# Substitutions in a minibinder against a CinA C-terminal domain-containing protein

The target, a bacterial CinA C-terminal domain-containing protein (possibly a single domain of it): MNQFQTELDVATIDYNKQLKNDLTAYFQAINPKIVILDMFTNGLLSYYSKILLENVSQNMHLICNDALSFNTLLNAPSNLYKIPPNKTFVENTASFLTKRYQTHIGIAVAGIHDFEEKENKIYIGYSFYNNTISRIIECSGSQEIRYNQIINSVFGYLKMLFIKYPIINKRS

The starting 79-residue minibinder: MSVKEELKKLIEEAKAAVKAGDFDKAKEIAKEILNIIKKNGVKDKDITFDLYDLYLATQRKPGVSEELVKDIEEAIKLA

Here is the predicted structure of the unmutated complex.
């Protein structure tokens, strides 16, 4: 039974229509290659990336929830993986991803999996055409609401990077 | 207090007002934020991302005016 996907599709469309239109326009104009490492949402980032980032020539999604999976999947330096996560960890990971997979954009999303807390602190790292940035968001409410906040933030900040880091038409 | 520090403080106050449902206060603060950005020619990526957090806060609250959202969007564009 696929009630979960039906509810997510409706909620995402209502919430993210302008975000989707804006990201689609940037991706059509620039056609970046992107890699996303999901260390928190267990695949929801991949699902919404498909919806929000149409016609992307390379849209790689990786899912890890522990150090062994992280090290095996990425063949990463042994000191890269951090628990608990922090801004440096997600920034370094995003940068590593773009170099490892030869992409323009790398995104790393991490947090402590404890929904019994009133809030989750989520670390979102970006490497955007060799510019690194990270954000921390605090999510509260039901698990569904917290995941929705994470997804809207991840792709909303991606839009802000396109707006604030001009990358168009440079030949020098 | 620097312009950047003042803006960060105002953005946090606006977020708190939205969370509390005090949308008139949020509108007043958003207009002040926009005026400061325009008057000082502010260009700052940290401020832009903080303004986006404020924008997201308005998107989950019924009763938020279109004026409040448009002022926040203009501030994001200018910063």
């Amino acid at each position: 039974m696929n009630q979960f996907q039906t509810e997510l599709d409706v909620a995402t469309i209502d919430y993210n229509k302008q975000l989707k239109n804006d990201l689609t326009a940037y991706f059509q104009a620039i056609n970046p290659k992107i890699v996303i490492l999901d260390m928190f949402t267990n695949g929801l980032l991949s699902y919404y990336s498909k919806i929000l980032l149409e016609n992307v020539s390379q849209n790689m999604h990786l899912i890890c929830n522990d150090a062994l999976s992280f090290n095996t999947l990425l063949n990463a330096p042994s000191n890269l993986y951090k628990i608990p996560p922090n801004k440096t960890f997600v920034e370094n990971t995003a940068s590593f991803l773009t170099k490892r997979y030869q992409t323009h954009i790398g995104i790393a999303v991490a947090g402590i999996h404890d929904f019994e807390e009133k809030e989750n602190k989520i670390y979102i790292g970006y490497s955007f055409y060799n510019n690194t940035i990270s954000r921390i968001i605090e999510c509260s409410g039901s698990q569904e609401i917290r995941y929705n906040q994470i997804i809207n933030s991840v792709f909303g900040y991606l839009k802000m990077l396109f707006i604030k880091y001009p990358i168009i038409n440079k030949r020098s | 207090m620097s312009v950047k520090e003042e803006l960060k403080k105002l953005i946090e106050e606006a977020k708190a007002a939205v969370k509390a449902g005090d949308f008139d206060k949020a509108k007043e603060i958003a207009k002040e934020i926009l005026n400061i950005i325009k008057k000082n020619g502010v260009k700052d990526k940290d401020i832009t991302f903080d303004l986006y957090d404020l924008y997201l806060a308005t998107q989950r609250k019924p009763g938020v005016s279109e004026e409040l959202v448009k002022d926040i969007e203009e501030a994001i564009k200018l910063a």

The site centers on a target helix running from Gln149 to Lys164, with Ile133 and Arg135 on a neighboring strand. Target Tyr157, Met160 and Leu161 offer a largely hydrophobic surface with basic side chains around it. The binder lays helix 3 across this surface, and helix 4 reaches the Lys164 end.

All structures and changes in binding here are predictions, not measurements. Each design is built on, and compared with, the best one so far, called the parent.

## R60Q

Binder Arg60, in helix 3, rests against target Gln149. Glutamine makes no real difference in silico, so arginine stays. Gln60 only grazes Gln149, which suggests that this peripheral contact contributes little here.

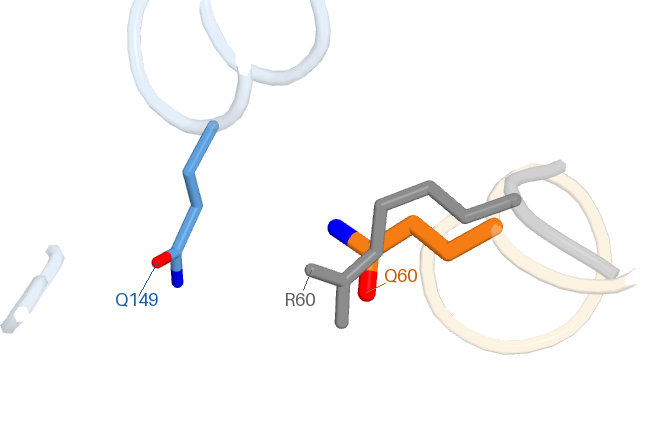
R60Q near target Gln149, with the old binder overlaid on the new pose; in close-ups the old side chain is gray, the new one orange and target residues blue. Here and below, any dashes link polar atoms that lie close in one sampled model; the discussion ignores those that don't recur across predictions.

## F49Q + D50S

Binder Phe49 lies against target Ile133, Arg135, Tyr157, Met160 and Leu161, while Asp50 forms a salt bridge with Arg135. The pair is disfavored by the calculation and dropped. No reliable binding arrangement emerges. Losing either the hydrophobic ring or the charge could be responsible.

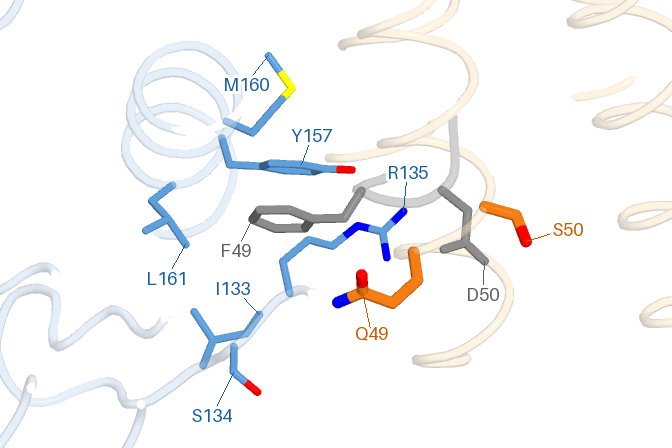
F49Q + D50S with target Ile133, Arg135, Tyr157, Met160 and Leu161.

## Y52E

Binder Tyr52 sits in helix 3, over target Gly156, Tyr157 and Met160. Glutamate is expected neither to help nor to hurt, and the parent stands.

The pose shifts. Glu52 still touches Tyr157 and Met160 and adds a salt bridge with Arg135. Binder Tyr55 reaches target Gly156, and binder Glu73 meets target Ile163 but also approaches the like-charged Asp22. These gains may roughly offset the lost ring and the repulsion.

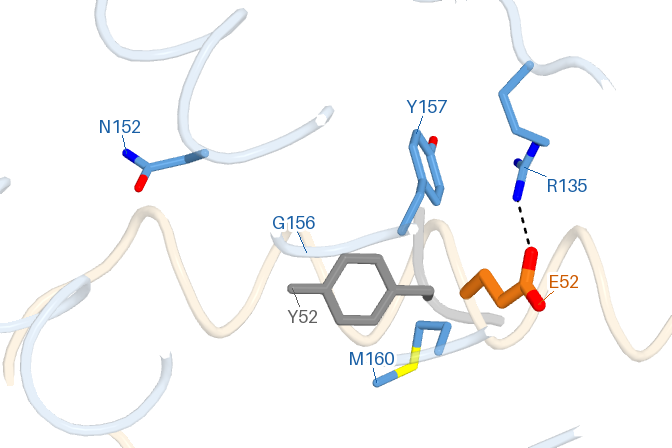
Y52E with target Arg135, Gly156, Tyr157 and Met160.

## D53E

Binder Asp53 makes a salt bridge with target Arg135 and a hydrogen bond to Tyr157. The glutamate design underperforms in silico and is set aside, its placement on the target uncertain. Since the charge is unchanged, the extra methylene probably puts the carboxylate in a poorer position to serve both partners.

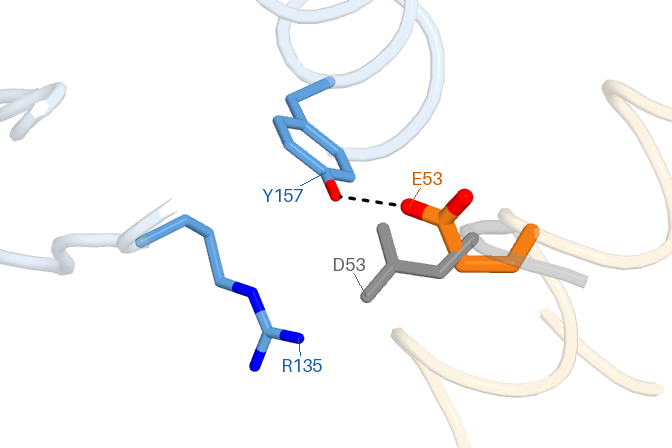
D53E with target Arg135 and Tyr157.

## Y52F

This substitution removes only the hydroxyl from binder Tyr52, the ring on target Gly156, Tyr157 and Met160. It is favored by the calculation and becomes the parent.

Phe52 keeps Tyr157 and Met160 and trades Gly156 for Leu161. Binder Tyr55 also gains contact with target Lys159, and binder Glu73 with target Ile163. Without a hydroxyl to solvate, the ring likely settles more easily into the hydrophobic patch.

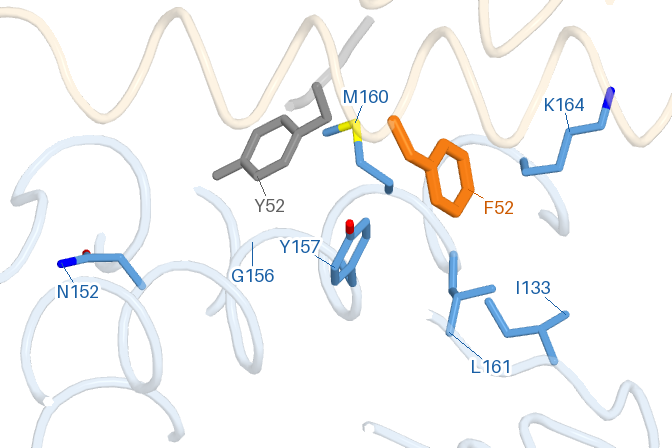
Y52F with target Gly156, Tyr157, Met160 and Leu161.

## K61T

Binder Lys61 is in the loop after helix 3 and has no lasting contact with the target. Threonine is expected to hurt, so lysine is retained. Thr61 makes no persistent contact either, and the interface offers no explanation; an effect on loop shape is one possibility.

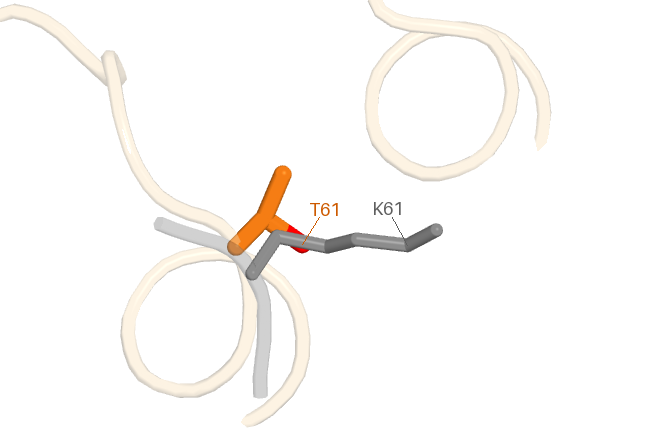
K61T, with no target residue near enough to be drawn.

## F52W

Binder Phe52 now nestles against target Tyr157, Met160 and Leu161. Tryptophan underperforms it in silico and is not kept. The indole retains those partners and adds Ile133, so lost contact does not explain the result. The larger ring may simply fit less comfortably.

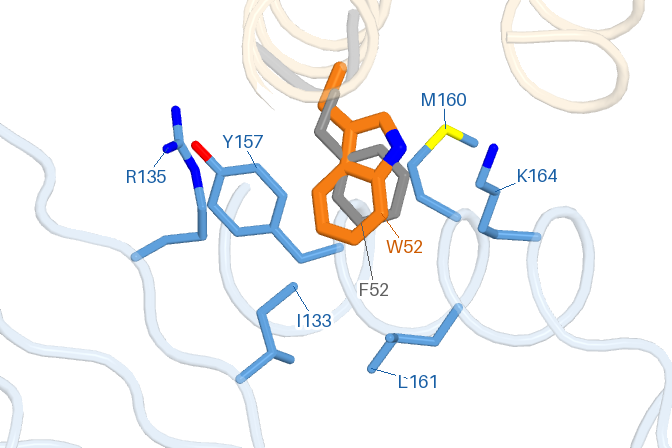
F52W with target Ile133, Tyr157, Met160 and Leu161.

## L56V

Binder Leu56, a turn further along helix 3, covers target Ser153, Gly156 and Tyr157. Valine performs about equally in silico, leaving the parent unchanged. The binder adopts a different pose, with Val56 against target Ile137 and Tyr157. The smaller side chain seems tolerated, though the altered pose complicates the comparison.

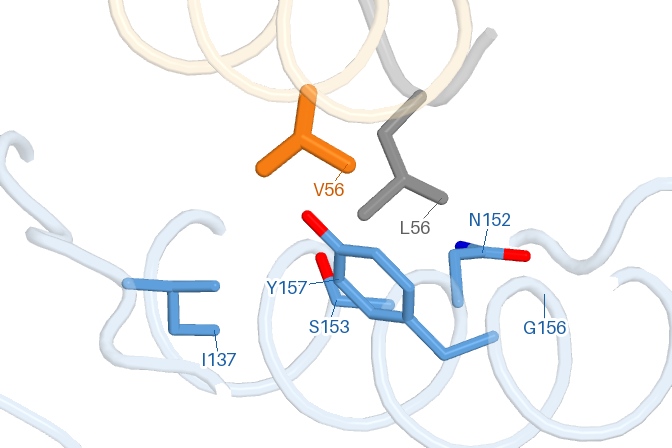
L56V with target Ile137, Ser153, Gly156 and Tyr157.

## T48W + K77D

Binder Thr48 leans on target Lys164, and Lys77 in helix 4 just brushes Ile163 and Lys164. Together the substitutions are strongly disfavored by the calculation, and both are discarded. The model finds no dependable pose. Tryptophan might crowd Lys164, and aspartate is a poor helix former, but their effects cannot be separated.

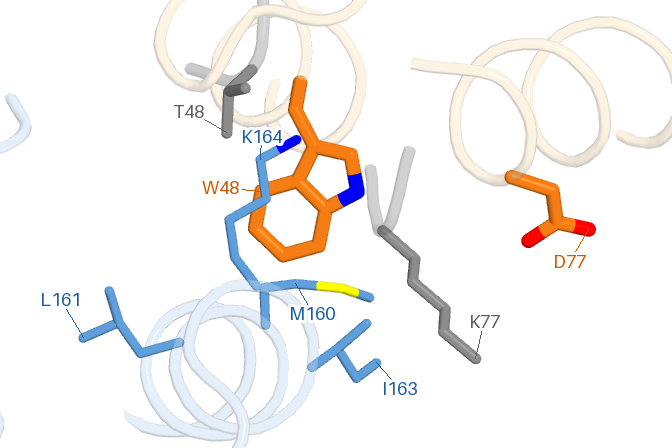
T48W + K77D with target Met160, Leu161, Ile163 and Lys164.

## F49H + A79L

In this parent, binder Phe49 touches target Ile133 and Arg135, and the terminal Ala79 hydrogen-bonds through its backbone to target Lys164. This design is expected to hurt badly and goes no further. Its docking is too uncertain to read contacts from. Histidine's polarity could suit Ile133 poorly, though added bulk at the terminus may also matter.

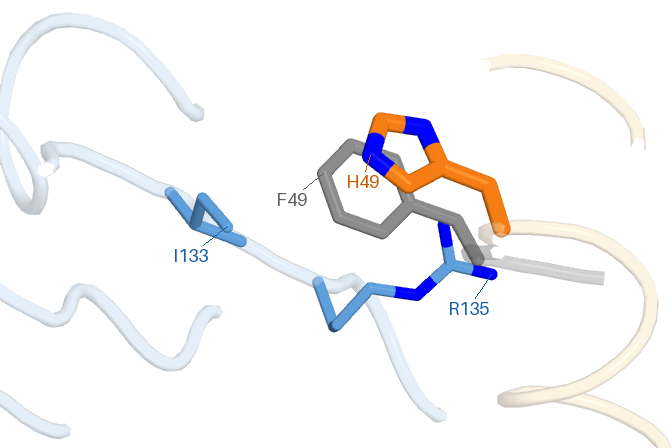
F49H with target Ile133 and Arg135.

## E73P

Binder Glu73, in helix 4, forms a salt bridge with target Lys159 and contacts Ile163, while lying near the like-charged Asp22. The calculation disfavors proline, and glutamate remains.

Pro73 hardly reaches Ile163, although binder Lys77 now rests against it. The repulsion is gone, but so is the salt bridge, and proline probably disturbs the helix too.

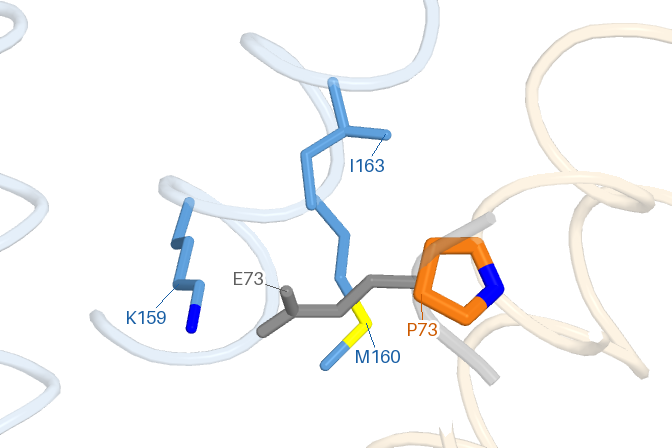
E73P with target Lys159, Met160 and Ile163.

## T48N + F52Q

Binder Thr48 contacts target Lys164, and Phe52 covers Tyr157, Met160 and Leu161. The double substitution underperforms by a wide margin in silico and is abandoned. No well-defined complex is predicted. A polar amide on the hydrophobic patch is a plausible cause, but Asn48 may share the blame.

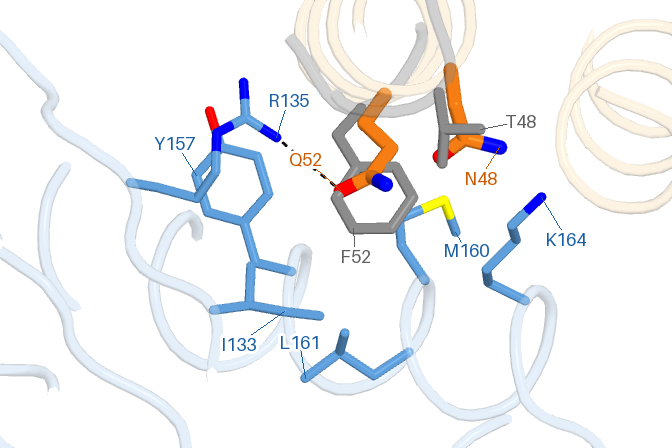
T48N + F52Q with target Ile133, Tyr157, Met160, Leu161 and Lys164.

## D53S + Y55F

Binder Asp53 links target Arg135 and Tyr157. Binder Tyr55 lies along target Gly156, Lys159 and Met160 and hydrogen-bonds to Lys159. The calculation heavily disfavors this pair, so neither is carried forward.

The binding mode becomes uncertain. Serine lacks the charge for the salt bridge and phenylalanine lacks the hydroxyl for the hydrogen bond, so either loss, or both, could account for it.

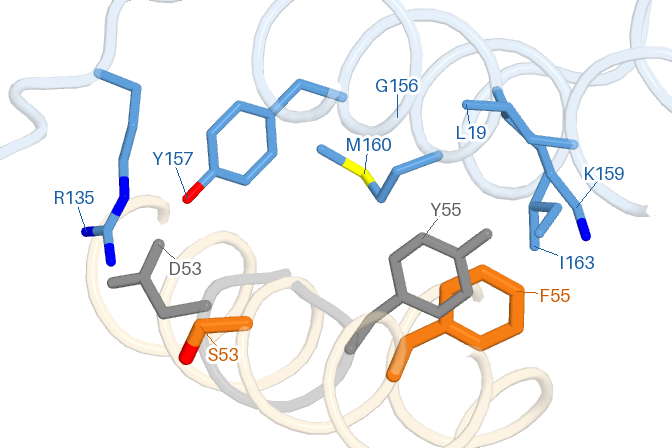
D53S + Y55F with target Arg135, Gly156, Tyr157, Lys159 and Met160.

## F52I

Here an aliphatic side chain replaces the binder ring on target Tyr157, Met160 and Leu161. It is expected to hurt considerably, and Phe52 stays.

Ile52 holds Tyr157 and Met160 but misses Leu161, and binder Leu56 loses target Ser153. Hydrophobicity alone seems insufficient: a short, branched side chain probably cannot match the ring's shape, and it has no salt bridge to compensate as glutamate did.

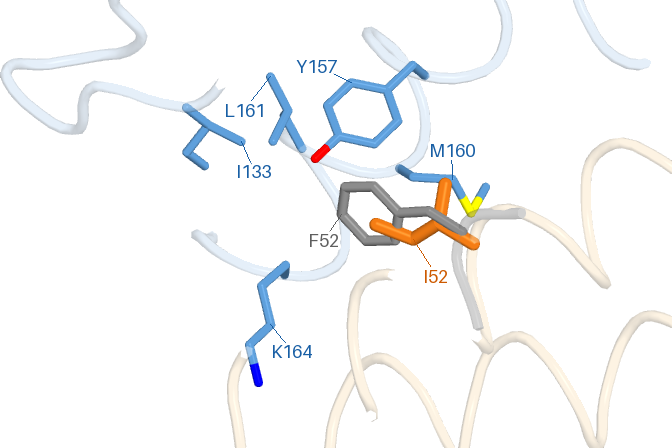
F52I with target Tyr157, Met160 and Leu161.

## F52Y + E73D

This design restores the hydroxyl at binder position 52, over target Tyr157, Met160 and Leu161, and shortens Glu73, the partner of target Lys159 and Ile163. It underperforms the parent in silico and is not adopted.

The binder shifts, with Tyr52 returning to Gly156 in place of Leu161 and Asp73 keeping no regular contact. Binder Tyr55 loses target Lys159, hydrogen bond included, and Met160. Binder Phe49 gains Met160 and Leu161, and Lys45 gains target Lys164, apparently without making up the loss. The earlier Y52F comparison implicates tyrosine, while the share due to Asp73 is unknown.

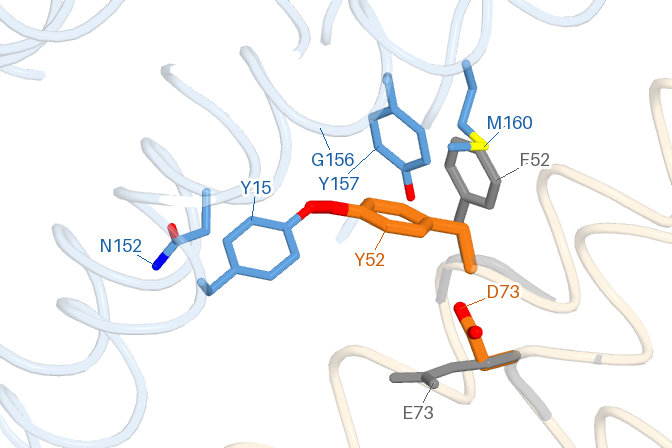
F52Y + E73D with target Gly156, Tyr157 and Met160, the old binder overlaid on the new pose.

## L56V + K77E

Binder Leu56 contacts target Ser153, Gly156 and Tyr157, while binder Lys77 only skims target Ile163 and Lys164. This combination far outperforms the parent in silico and replaces it.

Val56 keeps leucine's partners, Glu77 settles against Ile163, and binder Arg60 picks up target Gln149. Because L56V alone was neutral on the same parent, K77E appears to make the difference, at least alongside valine. Reversing a positive charge near target Lys164 should improve the electrostatics, although no salt bridge from Glu77 is seen.

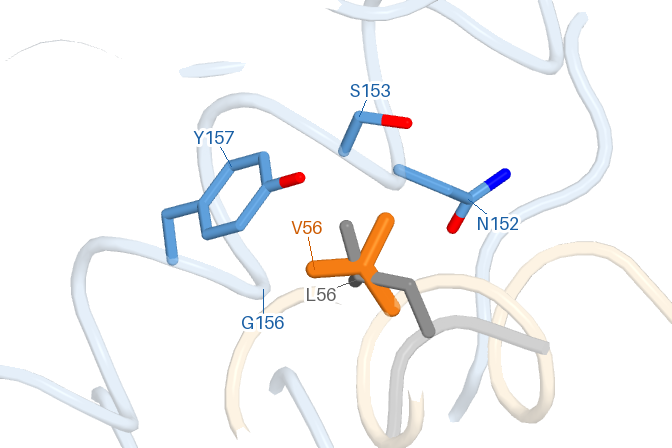
L56V with target Ser153, Gly156 and Tyr157.

## F49D

Binder Phe49 rests on target Ile133 and Arg135. Aspartate here is strongly disfavored by the calculation, and the ring is kept. Asp49 forms a salt bridge with Arg135 but loses Ile133. Nonpolar coverage seems worth more at this position than another ion pair, consistent with the earlier designs containing glutamine or histidine.

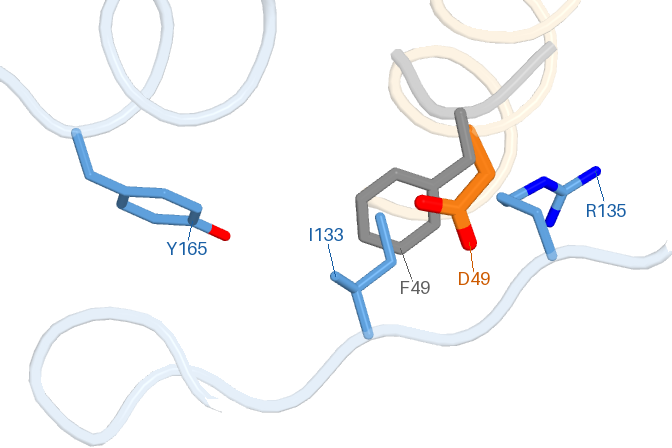
F49D with target Ile133, Arg135 and Tyr165.

## I76V

Binder Ile76, in helix 4, touches target Met160 and Lys164 and makes a backbone hydrogen bond to Lys164. Trimming it to valine is expected to help, and the substitution is kept.

Val76 preserves the hydrogen bond and the Met160 contact, and now packs against Ile163 instead of Lys164. The smaller side chain may let helix 4 sit more snugly.

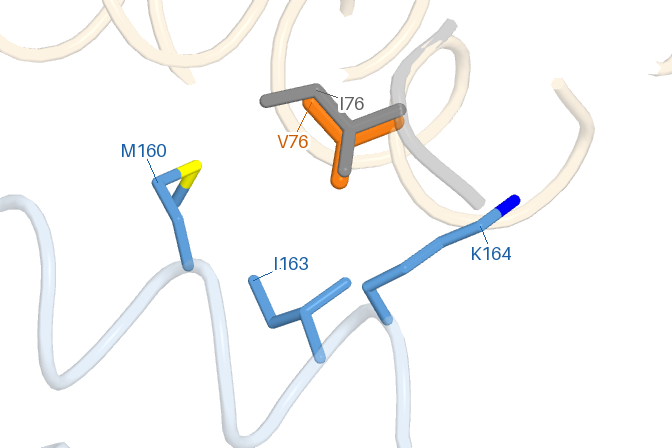
I76V with target Met160, Ile163 and Lys164.

## The resulting binder

The best design overall carries Y52F + L56V + I76V + K77E: MSVKEELKKLIEEAKAAVKAGDFDKAKEIAKEILNIIKKNGVKDKDITFDLFDLYVATQRKPGVSEELVKDIEEAVELA

It far outperforms the starting binder in silico, and its interface is predicted with confidence.

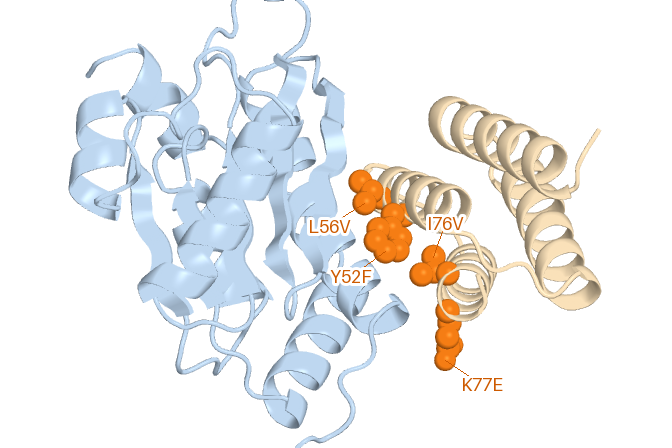
The whole final complex, with the target pale blue, the binder pale orange and side chains that differ from the start as orange spheres.

## What the predictions favor at this site

The predictions favor a hydrophobic center on binder helix 3. Phenylalanine is preferred at position 52, where it finally touches target Ile133, Tyr157, Met160, Leu161 and Lys164. Tyrosine, tryptophan and especially isoleucine do less well. Phe49 should keep covering target Ile133, and position 56 accepts leucine or valine.

Around that center, the models favor well-placed polar partners. Binder Asp53 serves target Arg135 and Tyr157, and even glutamate is an inferior replacement. Binder Tyr55 and Glu73 both engage target Lys159, though Tyr55 was never changed alone. At the edge, binder Gln59 hydrogen-bonds to target Asn16, and Arg60 to Gln149 and the Glu138 backbone, but their value in the final design is untested.

Near target Ile163 and Lys164, the preference is for compact valine at binder position 76 and, together with Val56, glutamate at 77. Glu77 is not among the final steady contacts, so its benefit may be indirect. Binder Thr48 and Ala79 also meet Lys164, and were changed only in disfavored pairs.

The calculations argue against polar residues at binder position 49, proline at 73, and assuming that a residue away from the target, such as Lys61, can be changed freely.